User: The target is a peptidyl-prolyl cis-trans isomerase from a Prevotellaceae bacterium.

Target sequence: MNAAALAAYKAENENFLANLRGRAGIQELRCGVLYKVVQTAPAPPADADERTLRRHNATPAPRSVVTVHYEGRLIDGQVFDSSRRGAGTPPAFRVNELITGWQVALVNMHIGDVWELYVPAAAGYGERGAGRDIPGHSTLIFRIELLDIA

Starting binder: MTFEELEALPNPTEEELREMLAKLERKKAEFYEESGNPNPLASLAHEFYYTRYLLEEFERRRAQ

Structure prediction before any mutation:
Amino acid sequence: MNAAALAAYKAENENFLANLRGRAGIQELRCGVLYKVVQTAPAPPADADERTLRRHNATPAPRSVVTVHYEGRLIDGQVFDSSRRGAGTPPAFRVNELITGWQVALVNMHIGDVWELYVPAAAGYGERGAGRDIPGHSTLIFRIELLDIA
Amino acid sequence: MTFEELEALPNPTEEELREMLAKLERKKAEFYEESGNPNPLASLAHEFYYTRYLLEEFERRRAQ
């Protein structure tokens, strides 16, 4: 990619985020991360026991292990990573081993939430990008469903 | 062996898990050299977690 094409791509990705700020439904977190709630966890039953209420109210901590479904894509819609490849078993991982944008989002999510997350390059893979699939300066778009906190 | 093949095994051996972990460490090192970012894609993060979790099970059983 030549310098002019890279500058245009960078601007396109930055404008994508700038155009989202202030729109209805768009919330802002630390590090420039934006999100939209696609689905919230359902209310617990009126007769829920303490264990069920604690699970409903829990959020991950930095050292938590979480189980999620996710799909990551670029602003042009190209998918670069997905939990539904192959068998589709939801992956688990430790929150503090993920990119900054995920860490910022997950500690605010409850089990059963589905968010669409918009991660600026600085909270993702920066100016270098990641492999062939994520160019430098990419805004990352994730759909994340939090299924469990271990 | 690929991670998908390892994950399909009902009872992977400790050696298979250690070999996978070494492969994942090489992937992570290559990723860092290319991107400058120590935190991998979520798919690679899962492979690390799964592999380490099973190795820790072997270590727990030996320490009982």

Advisor: All structures and outcomes here are computed rather than measured, with each effect reflecting how a model rates the predicted interface.

User: The first step is N39K. In a binder loop, Asn39 lies against the target's Glu97, Leu98 and Ile99 and hydrogen-bonds to the backbone of Leu98. What does lysine do there?

Advisor: Predicted binding is stronger, and this becomes the current lead. Lys39 lies against the same residues, but now hydrogen-bonds to the target's Asn96 backbone, while its own backbone bonds to the target's Tyr125. The binder's His46 also gains contact with the target's Phe93. Lysine's long chain probably suits this stretch, and its positive charge may be welcome near Glu97.

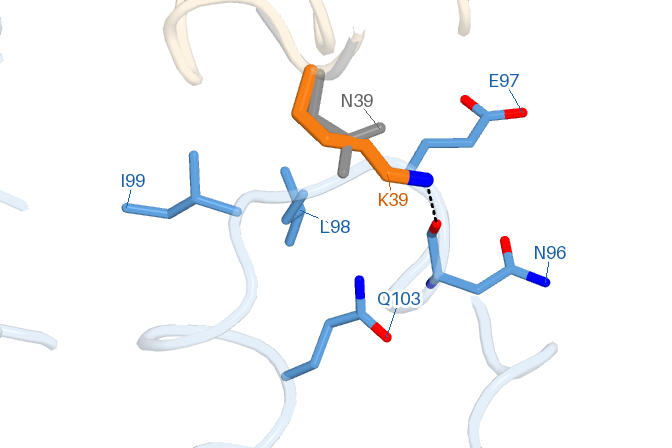
N39K, with the old side chain in gray, the new one in orange and the target's Asn96, Glu97, Leu98, Ile99 and Gln103 in blue. In every panel, a dashed line is a polar contact in that particular model; only those that persist from model to model count as bonds in the text.

User: What about K39E, which reverses the charge of the lysine lying along the target's Glu97 to Ile99?

Advisor: The variant ranks lower, so Lys39 stays. Glu39 only grazes the target's Ile99 and Tyr125, and the hydrogen bonds to Asn96 and Tyr125 are gone. Repulsion from Glu97 is a likely cause, which fits the order here: positive lysine, then neutral asparagine, then negative glutamate.

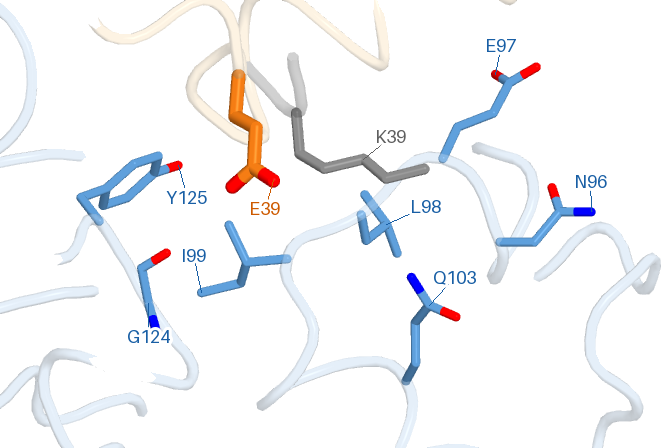
K39E beside the target's Asn96 to Ile99, Gln103, Gly124 and Tyr125.

User: Ser43, in the binder's third helix, makes backbone hydrogen bonds with the target's Tyr70 and Asp81, and its side chain also bonds to Asp81. How does S43D fare?

Advisor: Computed binding goes down sharply, and the mutation is dropped. The model cannot place this variant reliably, so its contacts are unknown. A serine hydroxyl can donate a hydrogen bond to Asp81, whereas aspartate would presumably bring one negative charge up against another.

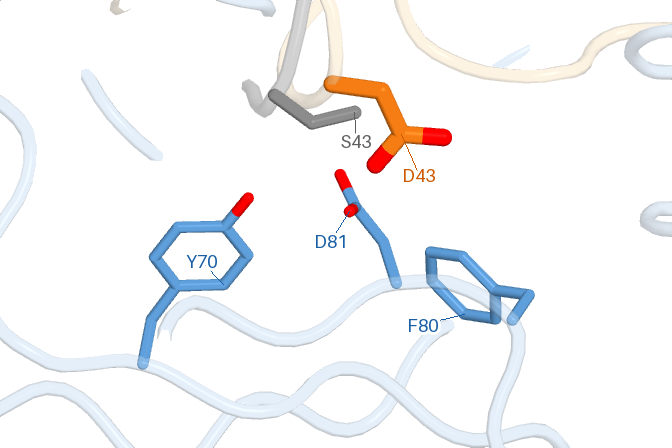
S43D laid onto the earlier design's pose, with the target's Tyr70, Phe80 and Asp81.

User: Pro38 sits in the binder loop and has no lasting contact with the target. What happens with P38D?

Advisor: This design ranks higher and takes over as the current lead. Asp38 makes no consistent contact either, and the binder's Lys39 even loses its hydrogen bond to the target's Asn96, so the contacts do not explain the gain. Removing proline's rigid ring may let the loop settle differently.

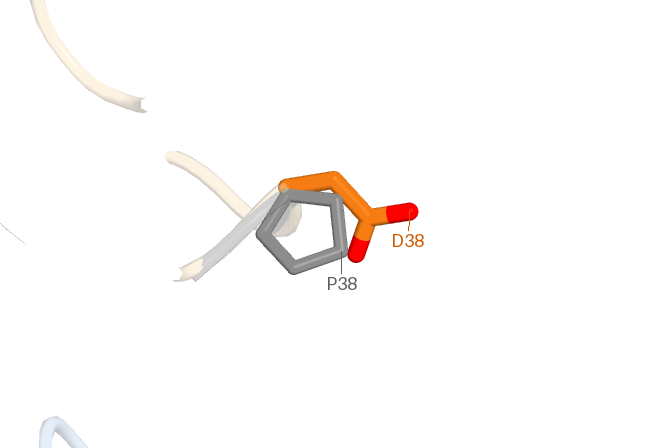
P38D, with no target residue near enough to be drawn.

User: Next is A42Y. The binder's Ala42, in the third helix, nestles against the target's Tyr70, Phe93 and Trp102, and its backbone hydrogen-bonds to Asp81.

Advisor: Predicted binding is much weaker, and alanine is kept. No dependable binding arrangement emerges for the variant. The target's aromatic rings seem to enclose a space that accommodates a methyl group but has no room for tyrosine.

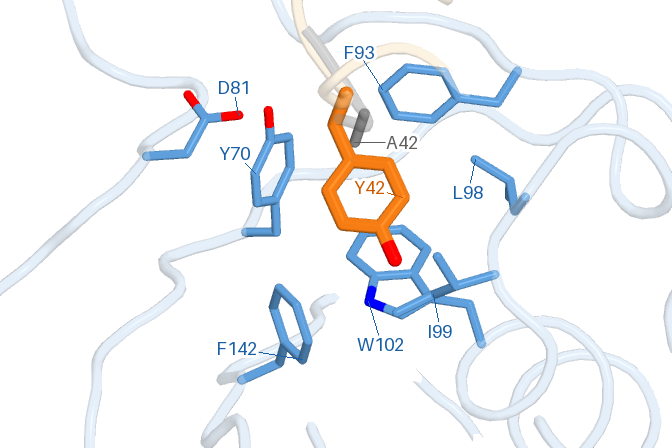
A42Y among the target's Tyr70, Asp81, Phe93, Leu98, Ile99, Trp102 and Phe142.

User: Farther along that helix, Tyr49 rests on the target's Val65, Ala92 and Phe93. What is the effect of Y49F?

Advisor: The ranking is essentially unchanged, and the current lead keeps tyrosine. Phe49 covers the same target residues, suggesting that the ring does the work on this nonpolar patch and the hydroxyl adds little.

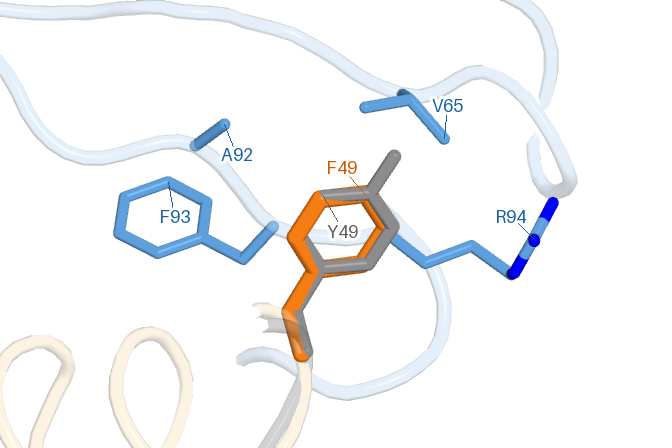
Y49F next to the target's Val65, Ala92, Phe93 and Arg94.

User: And Y49S, which puts a small polar side chain in place of the ring on that patch?

Advisor: Computed binding goes down a long way, so Tyr49 remains. The variant's position on the target is too uncertain to read contacts from. Since phenylalanine is tolerated and serine is not, the broad hydrophobic surface of the ring is probably what matters.

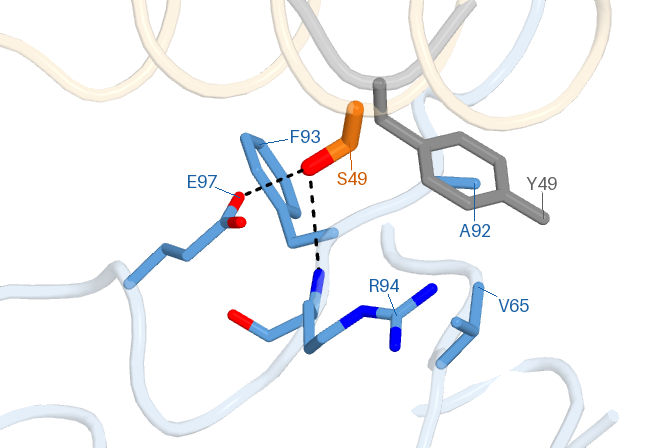
Y49S with the target's Val65, Ala92, Phe93, Arg94 and Glu97.

User: Thr51 is also in the binder's third helix, without any regular target contact. How does T51V compare?

Advisor: It ranks about level with the current lead and is not carried forward. Val51 likewise stays clear of the target, so exchanging a hydroxyl for a methyl probably goes unnoticed at the interface.

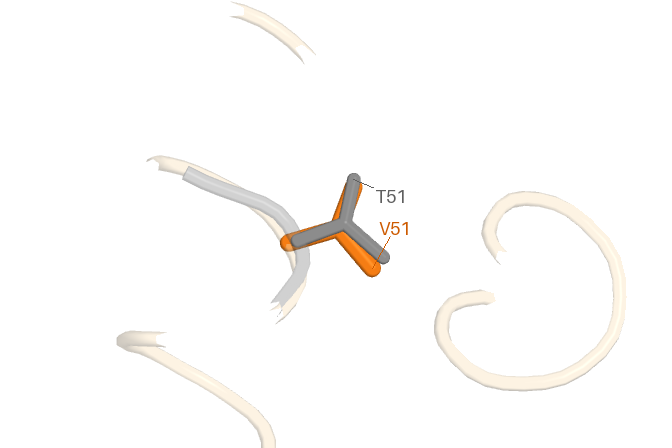
T51V, with no target residue within drawing range.

User: Back in the binder loop, Leu41 presses against the target's Phe80 and Tyr125, and its backbone hydrogen-bonds to Tyr125. What does L41W do?

Advisor: The design ranks far lower, and leucine stays. Trp41 touches the target's Asp81, Asp133 and Ile134 instead of leucine's partners. The disturbance spreads: the binder's Ala42 and Ser43 lose their backbone hydrogen bonds to Asp81, and Ala42 comes away from the target's Trp102. The indole is probably too bulky for leucine's place and shifts the neighboring helix.

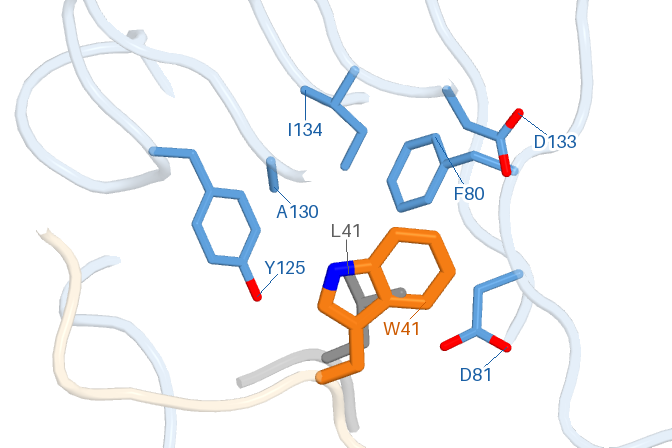
L41W amid the target's Phe80, Asp81, Tyr125, Ala130, Asp133 and Ile134.

User: In the same loop, Asn37 hydrogen-bonds to the backbone of the target's Gly124 and leans on Tyr125. What comes of N37L?

Advisor: Predicted binding is weaker, so the mutation is set aside. Leu37 still touches Tyr125, but the Gly124 bond disappears, as does the backbone bond from the binder's Lys39 to Tyr125. A branched, nonpolar side chain may fit this turn poorly and pull the loop out of position.

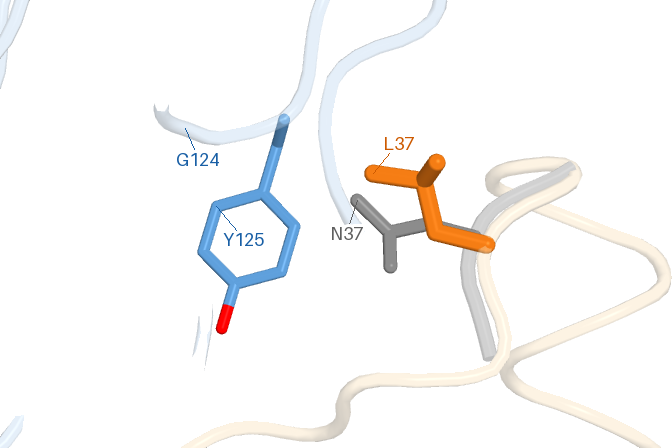
N37L by the target's Gly124 and Tyr125.

User: How about N37S, replacing that same asparagine beside the target's Gly124 and Tyr125?

Advisor: Computed binding goes up, and the current lead now carries Ser37. Serine keeps the Tyr125 contact, and the binder's Lys39 regains its hydrogen bond to the target's Asn96 backbone. The Gly124 bond is absent here too, so its loss alone cannot account for the leucine result. More likely, a small polar residue lets the loop sit well.

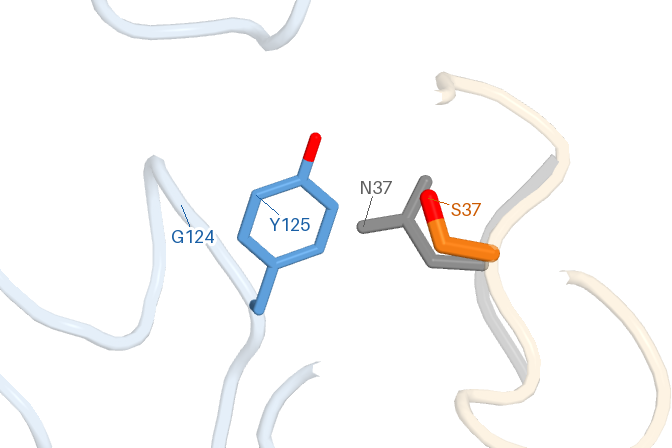
N37S alongside the target's Gly124 and Tyr125.

User: Phe48, in the binder's third helix, has no persistent contact with the target. What does F48L change?

Advisor: Predicted binding is stronger, making this the current lead. Leu48 does not engage the target either, so the contacts offer no explanation. Leucine favors helices and might improve the binder's own packing, but that is a guess.

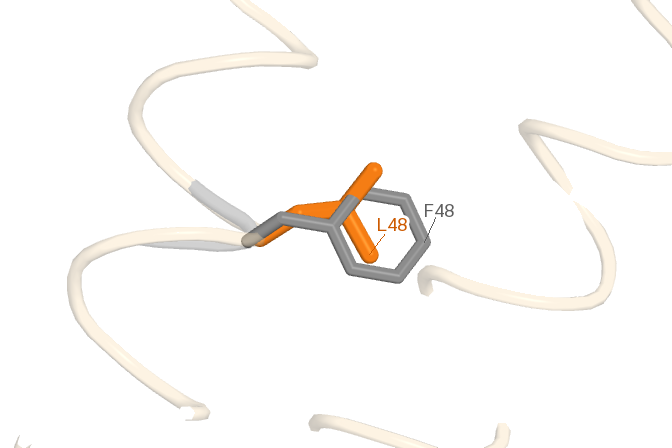
F48L, where no target residue lies close enough to appear.

User: Y49F comes up again, now with Ser37 and Leu48 in place. Tyr49 still rests on the target's Val65, Ala92 and Phe93. What is the result in this setting?

Advisor: Computed binding holds steady, and tyrosine is retained. Phe49 again preserves those contacts, which supports the idea that either ring serves.

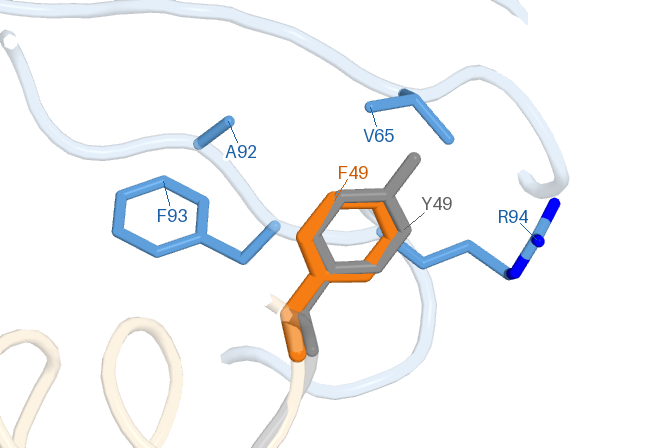
Y49F in the updated binder, with the target's Val65, Ala92, Phe93 and Arg94.

User: What about L54K? Leu54 is in the binder's third helix and makes no sustained target contact.

Advisor: There is no real change in rank, so the current lead stands. Lys54 also stays off the target, and its charge is presumably too remote to matter.

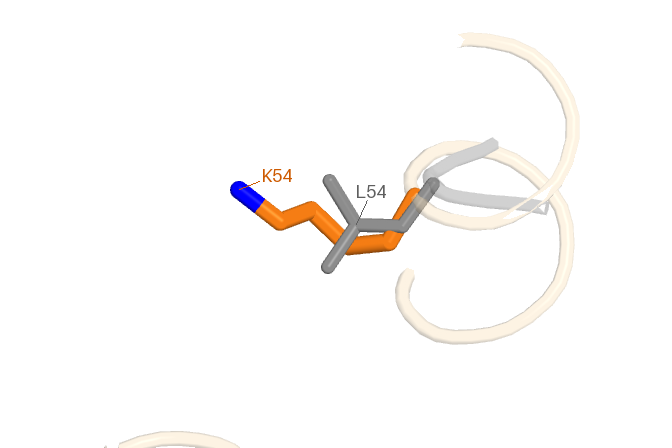
L54K, with no target residue nearby to draw.

User: Glu16, in the binder's second helix, is not in regular contact with the target. How does E16Q do?

Advisor: Predicted binding is about the same, and glutamate stays. Gln16 picks up no lasting contact, so this charge appears to play little part at the interface.

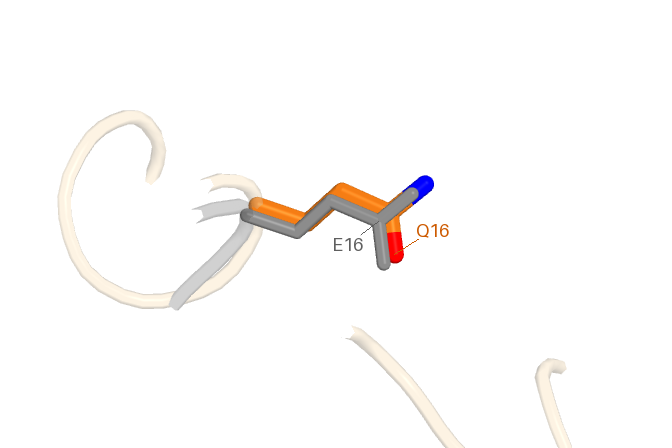
E16Q, too far from the target for any of its residues to be shown.

User: A42G removes the binder's methyl group that sits against the target's Tyr70, Phe93 and Trp102, at the position whose backbone bonds to Asp81. What follows?

Advisor: The variant ranks much lower and is not kept. Gly42 retains the Asp81 bond but loses the aromatic contacts. The binder's Leu41 also loses its contact with the target's Phe80 and its backbone bond to Tyr125, and the binder's Ser43 loses its backbone bond to Tyr70. Glycine probably leaves a cavity and loosens the helix. Taken with the tyrosine result, this points to a pocket about the size of alanine.

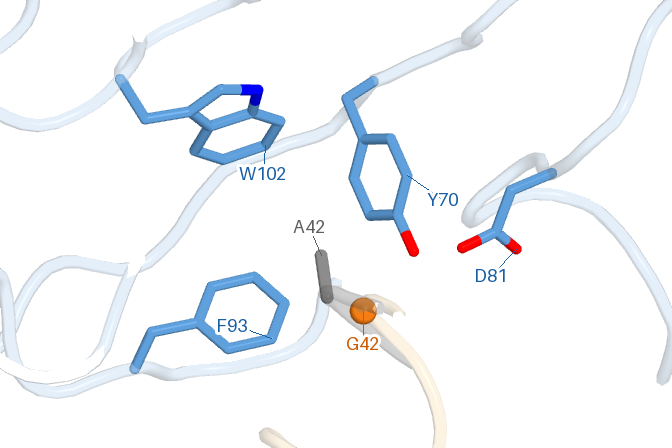
A42G facing the target's Tyr70, Asp81, Phe93 and Trp102.

User: Which design is best overall?

Advisor: The one combining N37S, P38D, N39K and F48L. It ranks far higher than the starting binder, and its interface is predicted with confidence.

Final binder: MTFEELEALPNPTEEELREMLAKLERKKAEFYEESGSDKPLASLAHELYYTRYLLEEFERRRAQ

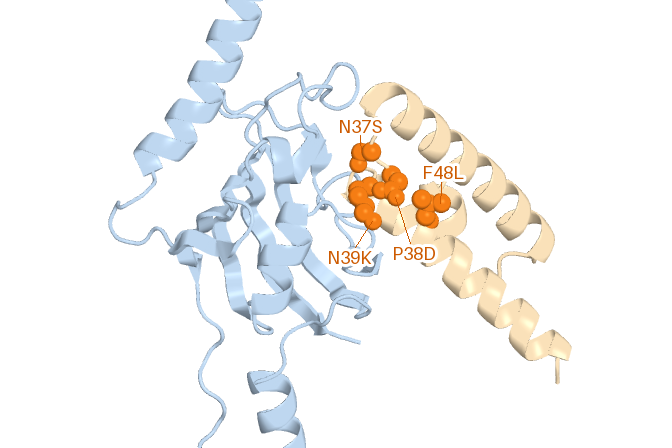
The whole final complex, with the target in pale blue, the binder in pale orange and the side chains that differ from the start as orange spheres.

User: What does this target want from a binder?

Advisor: The predictions favor an interface carried by the binder's loop and the adjoining third helix. At its center are leucine at 41 against the target's Phe80 and Tyr125, alanine at 42 in the pocket of Tyr70, Phe93 and Trp102, and serine at 43 bonding to Asp81. Position 49 needs a ring, tyrosine or phenylalanine, over the target's Val65, Ala92 and Phe93. In the loop, the preference is for a small polar serine at 37 and a long, positive lysine at 39 near the target's Glu97.

The binder's Phe31, Glu33, Glu34, Ser35, Pro40, Ala45 and His46 also touch the target, but their preferences are untested. Asp38 and Leu48 are favored without any steady contact, while the mutations at 16, 51 and 54 make little difference.

The predictions argue against negative charge at binder positions 39 and 43, close to the target's Glu97 and Asp81, against bulky aromatics at 41 and 42, and against leucine at 37. They also disfavor stripping away the methyl at 42 or the ring at 49.